# Varying a nanobody against a DUF465 domain-containing protein

Target, a DUF465 domain-containing protein or one domain of it: MNDYINRYQRQYKNALKTYEKLEKVKAEIDFKLKSNPVCSHLHKDLRTVNLDIKITLNEIEHIESHIHQHES

Starting nanobody (VHH): EVQLVESGGGVVQPGGSLRLSCAASGFTFRINFMYWYRQAAGIERELIASIYVLGGTIYVDSVKGRFTISRDNSENTMYLQMNSLRAEDTGLYYCAKAKYEGPLRPPRNPEDYYWGQGTLVTVSS

In silico complex, binder last:
Amino acid sequence: MNDYINRYQRQYKNALKTYEKLEKVKAEIDFKLKSNPVCSHLHKDLRTVNLDIKITLNEIEHIESHIHQHES
Amino acid sequence: EVQLVESGGGVVQPGGSLRLSCAASGFTFRINFMYWYRQAAGIERELIASIYVLGGTIYVDSVKGRFTISRDNSENTMYLQMNSLRAEDTGLYYCAKAKYEGPLRPPRNPEDYYWGQGTLVTVSS
């Protein structure tokens, strides 16, 4: 019964670390685009990192939604 | 290192409003749950509101409908909007962050948090 938190805890911690890493990568790309706004490689990298962020946020949201239902 | 600085406390009449802020630094704000606690004289600190990474919120019943927790990840700042204030809301208000990453349940031990210095809210006529 009270073990549902334990099932998600490791997955959640890993997802948060992944999100933090991806946001740092995104910030670096955004900074480089300020000097090179038409660089096709940077825009491709930005699209890739944004997709990875969305996937990771969906995982985080899924876990938070389940926990919120049990703790509220 | 980790710093949490509360502001916005003051003296207000019953029925009044205050907005508290918590400026955070020294950690990645957007991936952390944030909490508001309060402490009345002679009482242990009480968790009153929590905000999840993606903005979901939990309140204790005594503040539900009157207080609103929110966050602005671009400013590394958490807020507590307090409306319809009552004398029993008087106390020292703390923002808090758990020391370990990603606890899905608020830690029970006060030593498992980083704390701000607190901002005083006094509700008196």

The site was a helical surface, with target Tyr12, Leu16, Tyr19 and several isoleucines set among glutamates. The binder's CDR1 loop lay around target Tyr19, CDR2 around Glu64 and His68, and CDR3 around Gln9. Residues are numbered sequentially along each chain, not by an antibody scheme. All structures and outcomes here were computed, and none was measured in an experiment.

## The CDR2 and CDR3 loops

Trial 1 put alanine in place of binder Leu54 and glutamate in place of Tyr100, and it ranked better than the start. Leu54 had rested against target Ile60, Glu61 and Glu64. Alanine kept the Glu61 contact and a backbone hydrogen bond to Glu64, while neighboring binder Val53 gained contacts with target Tyr19 and Ile60. Binder Thr57 lost its backbone hydrogen bond to target His68. In CDR3, Tyr100 had lacked a steady partner, whereas glutamate formed a salt bridge with target Lys13. Either mutation could explain the gain, and both were carried forward in the current lead.

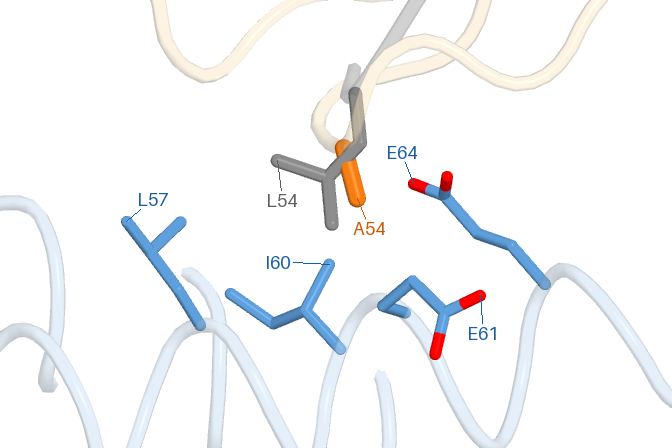
Alanine (orange) in place of binder Leu54 (gray), with target Leu57, Ile60, Glu61 and Glu64 (blue). Throughout, dashed lines are the polar contacts of just the one model drawn; the description keeps to bonds found in a majority of the models.

## CDR1 and CDR3 at the ends of the site

In trial 2, glutamine in place of binder Arg30 was predicted to bind far worse. Arginine had lain against target Tyr19 and formed a salt bridge with Glu23. Glutamine is shorter and uncharged, so it may have supported neither interaction, though the variant could not be reliably placed on the target.

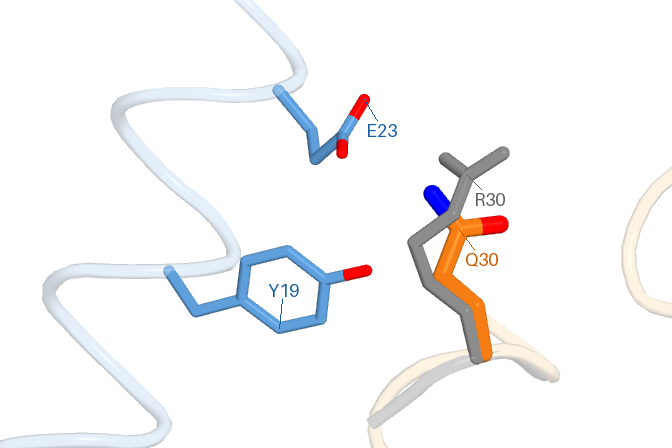
Glutamine in place of binder Arg30, overlaid on the earlier pose beside target Tyr19 and Glu23.

Trial 3 combined serine in place of binder Arg30 with isoleucine in place of Arg105, for a large predicted loss. No dependable pose emerged. Arg105 had only grazed target Asn2, Ile5 and Glu71, making the loss of Arg30 the likelier cause, although this trial did not separate them.

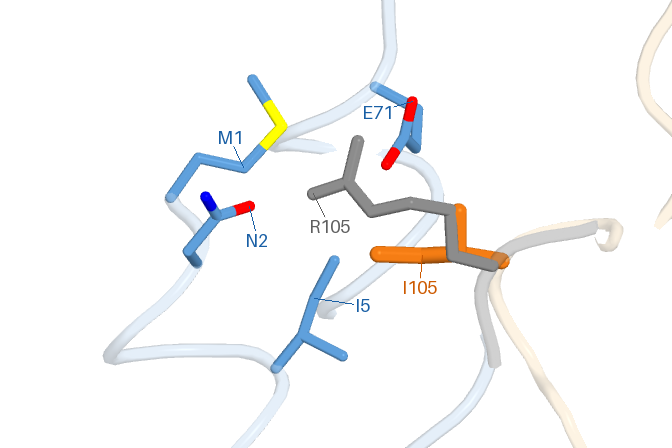
Isoleucine in place of binder Arg105, overlaid on the earlier pose near target Asn2, Ile5 and Glu71.

Leucine in place of binder Pro103 was expected to enhance affinity in trial 4, and it joined the current lead. Both residues merely brushed target Gln9, so the contacts did not explain the gain. Removing proline's ring may have let CDR3 settle more comfortably.

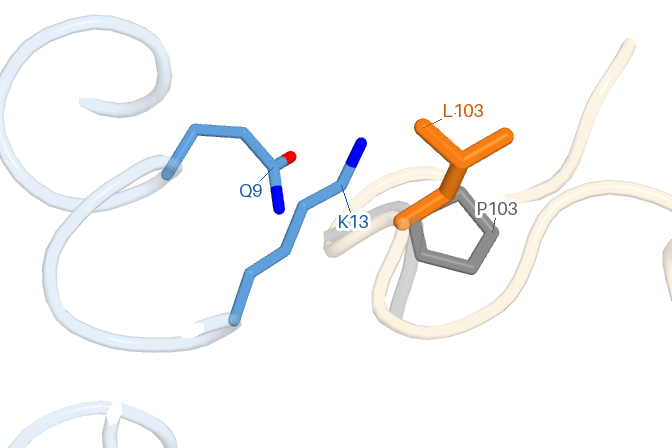
Leucine in place of binder Pro103, near target Gln9 and Lys13.

Trial 5, with alanine in place of binder Gly102 and tryptophan in place of Arg105, ranked worse. Alanine kept the backbone hydrogen bond to target Gln9 and pressed against Lys13, while tryptophan extended arginine's contact with target Ile5 to Ile67 and Glu71. However, binder Glu100 lost its salt bridge to target Lys13, and binder Leu104 lost touch with target Ile5. The added bulk may have displaced more useful interactions.

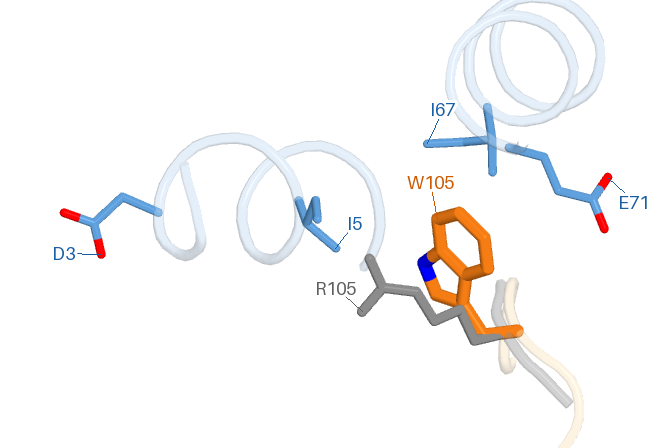
Tryptophan in place of binder Arg105, with target Ile5, Ile67 and Glu71.

Proline in place of binder Arg30, in trial 6, was predicted to weaken binding greatly. Arginine had been hydrogen-bonded to target Tyr19 as well as paired with Glu23. Proline can do neither and also constrains the backbone, which may explain why its complex could not be modelled with confidence.

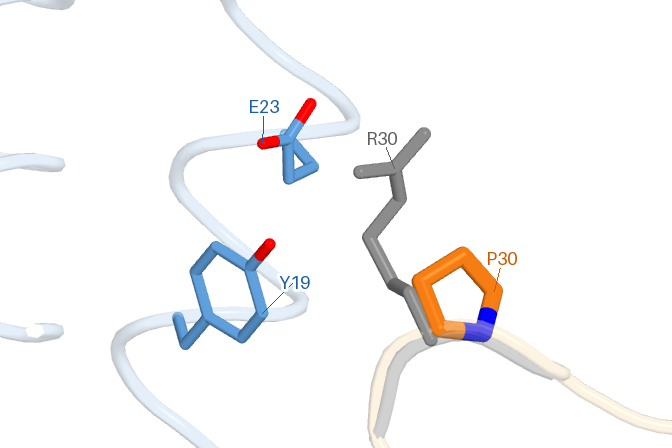
Proline in place of binder Arg30, overlaid on the earlier pose with target Tyr19 and Glu23.

Trial 7 tested serine in place of binder Arg30 alone, and it ranked far worse. The pose was again uncertain, and serine was probably too short to span target Tyr19 and Glu23. This mutation could therefore have accounted for the loss in trial 3.

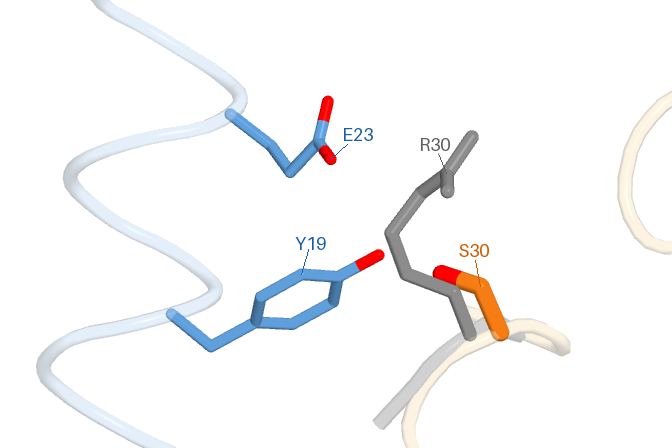
Serine in place of binder Arg30, near target Tyr19 and Glu23.

## Around target Tyr19 and Glu20

Trial 8 placed tyrosine in place of binder Ile31 and glutamine in place of Leu103, leaving predicted binding about the same. Tyrosine met target Tyr19 and Glu20 as isoleucine had. Glutamine reached target Lys13, and binder Gly56 gained a backbone hydrogen bond to target Glu64. Perhaps offsetting this, binder Thr28 let go of target Glu20, and binder Arg30 no longer packed against target Glu23. Neither mutation was kept.

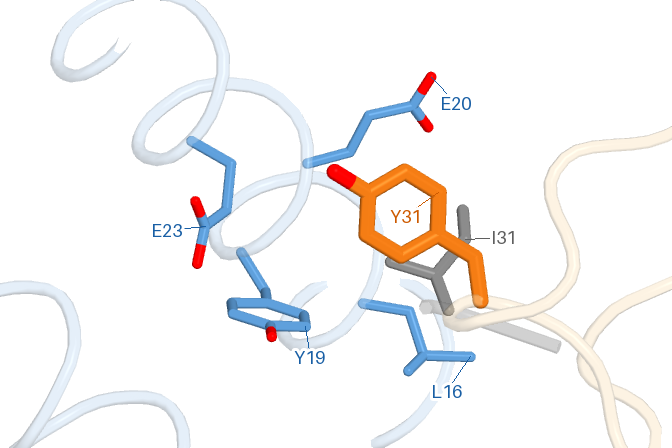
Tyrosine in place of binder Ile31, among target Leu16, Tyr19, Glu20 and Glu23.

In trial 9, leucine in place of binder Arg30 and lysine in place of Val53 were together expected to reduce affinity sharply. Leucine removed the charge that had paired with target Glu23, and lysine brought a charge where valine had nestled against target Leu16, Tyr19 and Ile60. No reliable pose was obtained, and either mutation could have been responsible.

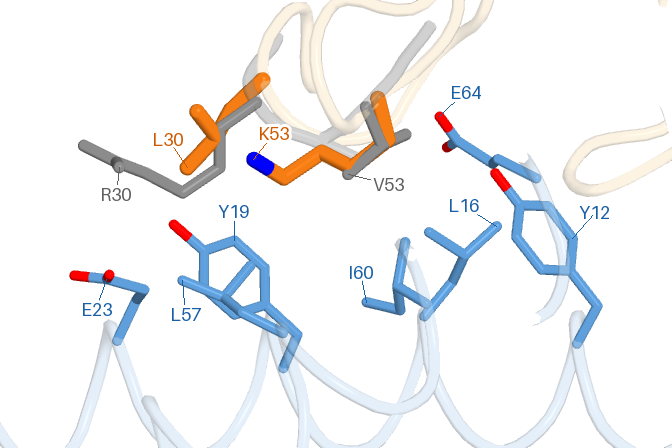
Leucine in place of binder Arg30 and lysine in place of Val53, with target Leu16, Tyr19, Glu23 and Ile60.

Tryptophan in place of binder Arg30 and leucine in place of Ile31 ranked about level with the current lead in trial 10, and were not adopted. Tryptophan covered target Tyr19, Glu20 and Glu23 without a salt bridge, and leucine added a contact with target Leu16. Binder Thr28 lost target Glu20, and binder Val53 lost target Tyr19. Positive charge at position 30 thus seemed dispensable when a broad side chain covered the same surface, although Leu31 may have compensated.

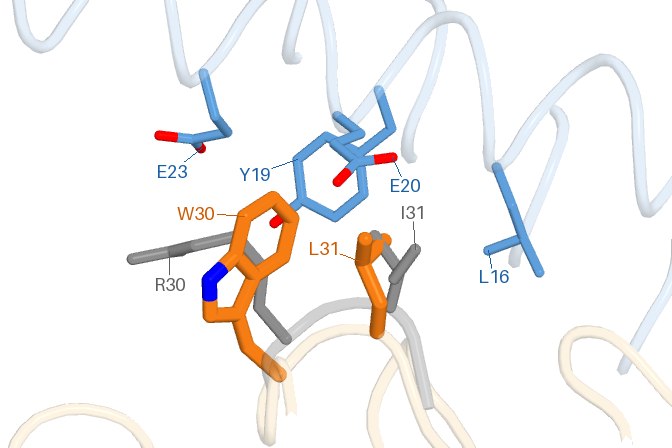
Tryptophan in place of binder Arg30 and leucine in place of Ile31, with target Leu16, Tyr19, Glu20 and Glu23.

## Facing target Tyr12

Trial 11 put isoleucine in place of binder Phe33, a large predicted gain that entered the current lead. Both side chains leaned on target Tyr12. Elsewhere, binder Ile58 reached target Glu71, and binder Leu104 left target Ile5. The smaller, branched residue may have fitted the tyrosine better, but these modest changes did not explain the size of the gain.

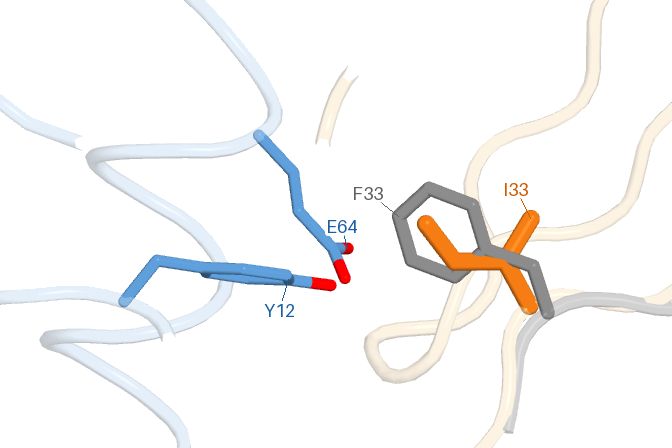
Isoleucine in place of binder Phe33, with target Tyr12 and Glu64.

## CDR2 along the Glu64 helix

Arginine in place of binder Gly56 made little difference to predicted affinity in trial 12 and was not retained. Glycine had scarcely reached target His68, whereas arginine lay against Glu64 and hydrogen-bonded to the Ile67 backbone. Binder Leu47, Ser50 and Tyr52 picked up target His70, but binder Tyr52 and Ile58 lost target His68, and Ile58 also lost target Glu71. The exchange appeared roughly even.

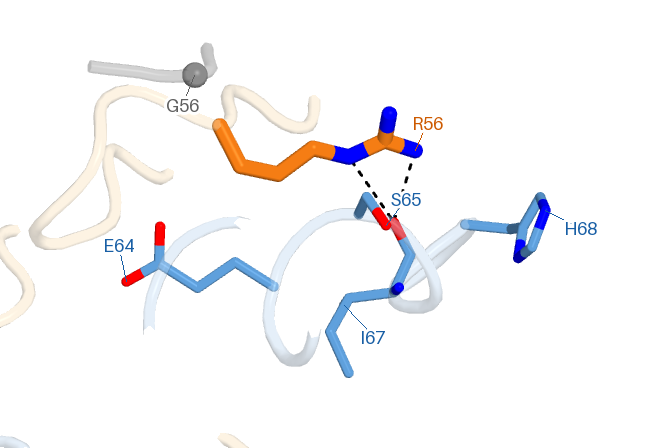
Arginine in place of binder Gly56, beside target Glu64, Ser65, Ile67 and His68.

With isoleucine in place of binder Tyr52, trial 13 ranked far worse. Tyrosine had stretched across target Glu64, Ile67 and His68, while isoleucine reached only Glu64. Binder Ile58 also lost target Glu71, and a new contact between binder Ala54 and target Ile60 apparently could not make up for the missing ring.

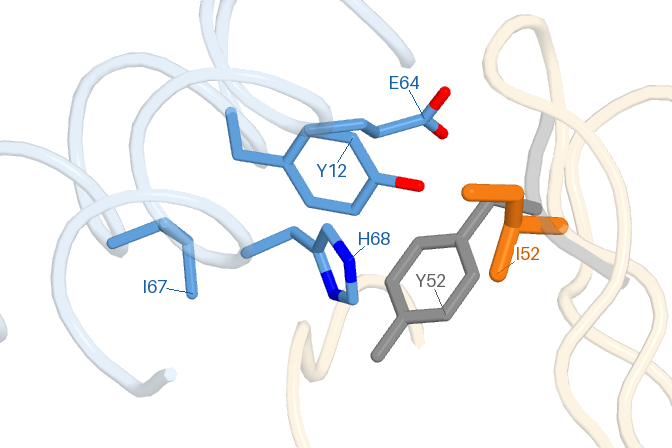
Isoleucine in place of binder Tyr52, with target Tyr12, Glu64, Ile67 and His68.

Trial 14, lysine in place of binder Val53 on its own, was predicted to bind far worse. Lysine retained target Tyr19, Ile60 and the backbone hydrogen bond to Glu64, but lost Leu16. Binder Thr28 and Arg30 also lost contacts with target Glu20 and Tyr19, respectively. A long, charged side chain probably suited this hydrophobic patch poorly.

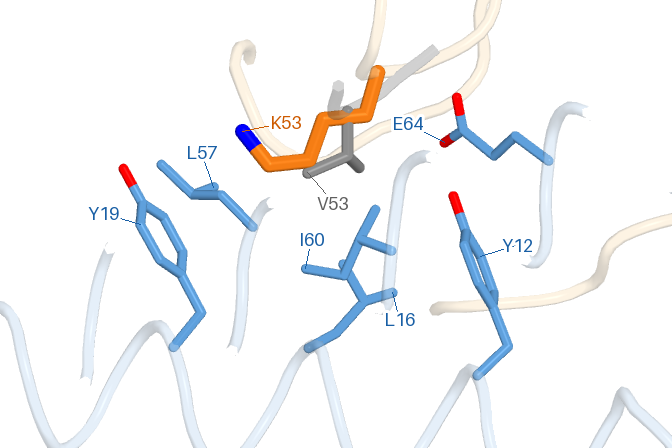
Lysine in place of binder Val53, among target Leu16, Tyr19, Ile60 and Glu64.

In trial 15, leucine in place of binder Val53 brought a large predicted loss. Leucine kept target Leu16, Ile60 and the Glu64 hydrogen bond but lost Tyr19. The pose shifted, and binder Thr28 stopped packing against target Glu20. Since leucine is also hydrophobic, size and shape appeared to matter here.

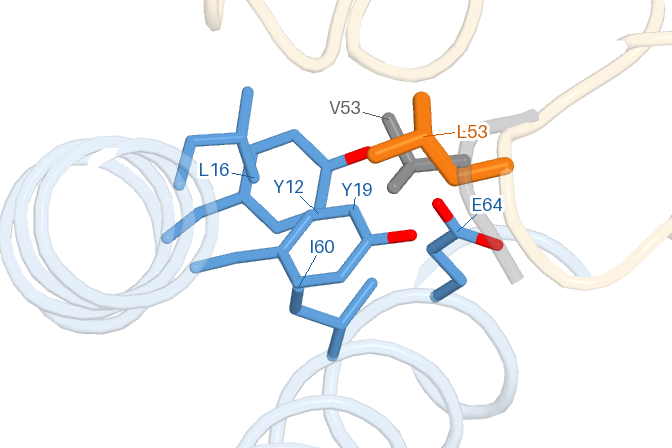
Leucine in place of binder Val53, among target Leu16, Tyr19, Ile60 and Glu64.

Trial 16 put arginine in place of binder Ala54 and ranked about the same, so the current lead stood. Arginine spread over target Leu57, Ile60, Glu61 and Glu64 and formed a salt bridge with Glu61. Possibly cancelling this, the salt bridges from binder Arg30 to target Glu23 and from binder Arg105 to target Glu71 disappeared, as did the contact of binder Val53 with target Tyr19.

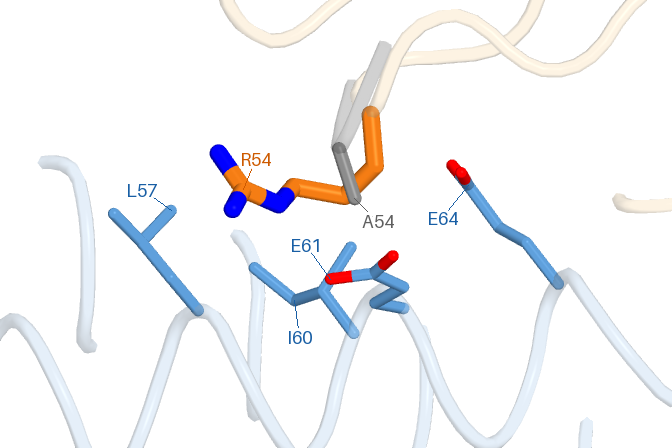
Arginine in place of binder Ala54, with target Leu57, Ile60, Glu61 and Glu64.

## The whole interface

The best design came from trial 11 and carried Ile33, Ala54, Glu100 and Leu103. It ranked far better than the start, with a confidently predicted interface.

Its sequence: EVQLVESGGGVVQPGGSLRLSCAASGFTFRINIMYWYRQAAGIERELIASIYVAGGTIYVDSVKGRFTISRDNSENTMYLQMNSLRAEDTGLYYCAKAKEEGLLRPPRNPEDYYWGQGTLVTVSS

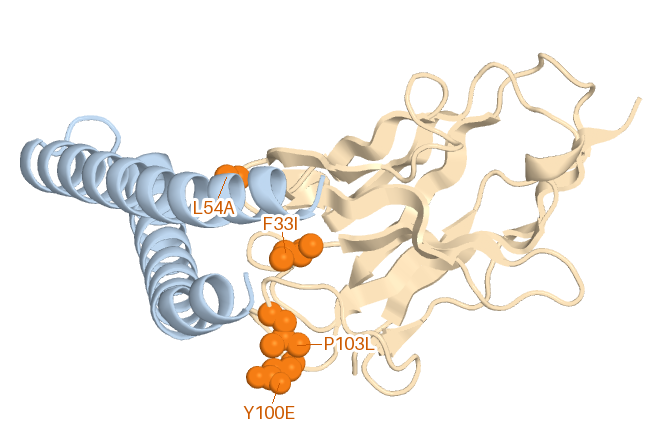
The final complex, with the target pale blue, the binder pale orange and side chains that differ from the start as orange spheres.

In CDR1, the predictions favored a large side chain at binder position 30 across target Tyr19 and Glu23: arginine, or tryptophan when accompanied by Leu31. They preferred isoleucine to phenylalanine at 33, facing target Tyr12. In CDR2, they favored a tyrosine ring at 52 along target Glu64, Ile67 and His68, and a compact valine at 53 against target Leu16, Tyr19 and Ile60.

In CDR3, leucine outranked proline at 103, and glutamate at 100, opposite target Lys13, was favored jointly with Ala54. Binder Leu104, never varied, lay among target Tyr8, Tyr12, Ile63 and Ile67, and its backbone and that of Gly102 hydrogen-bonded to target Gln9.

The predictions argued against glutamine, serine or proline at binder position 30, isoleucine at 52, longer residues at 53, and Ala102 combined with Trp105. Extra arginines at 54 or 56 brought no predicted benefit despite the acidic surface, probably because their new contacts came at the expense of existing ones.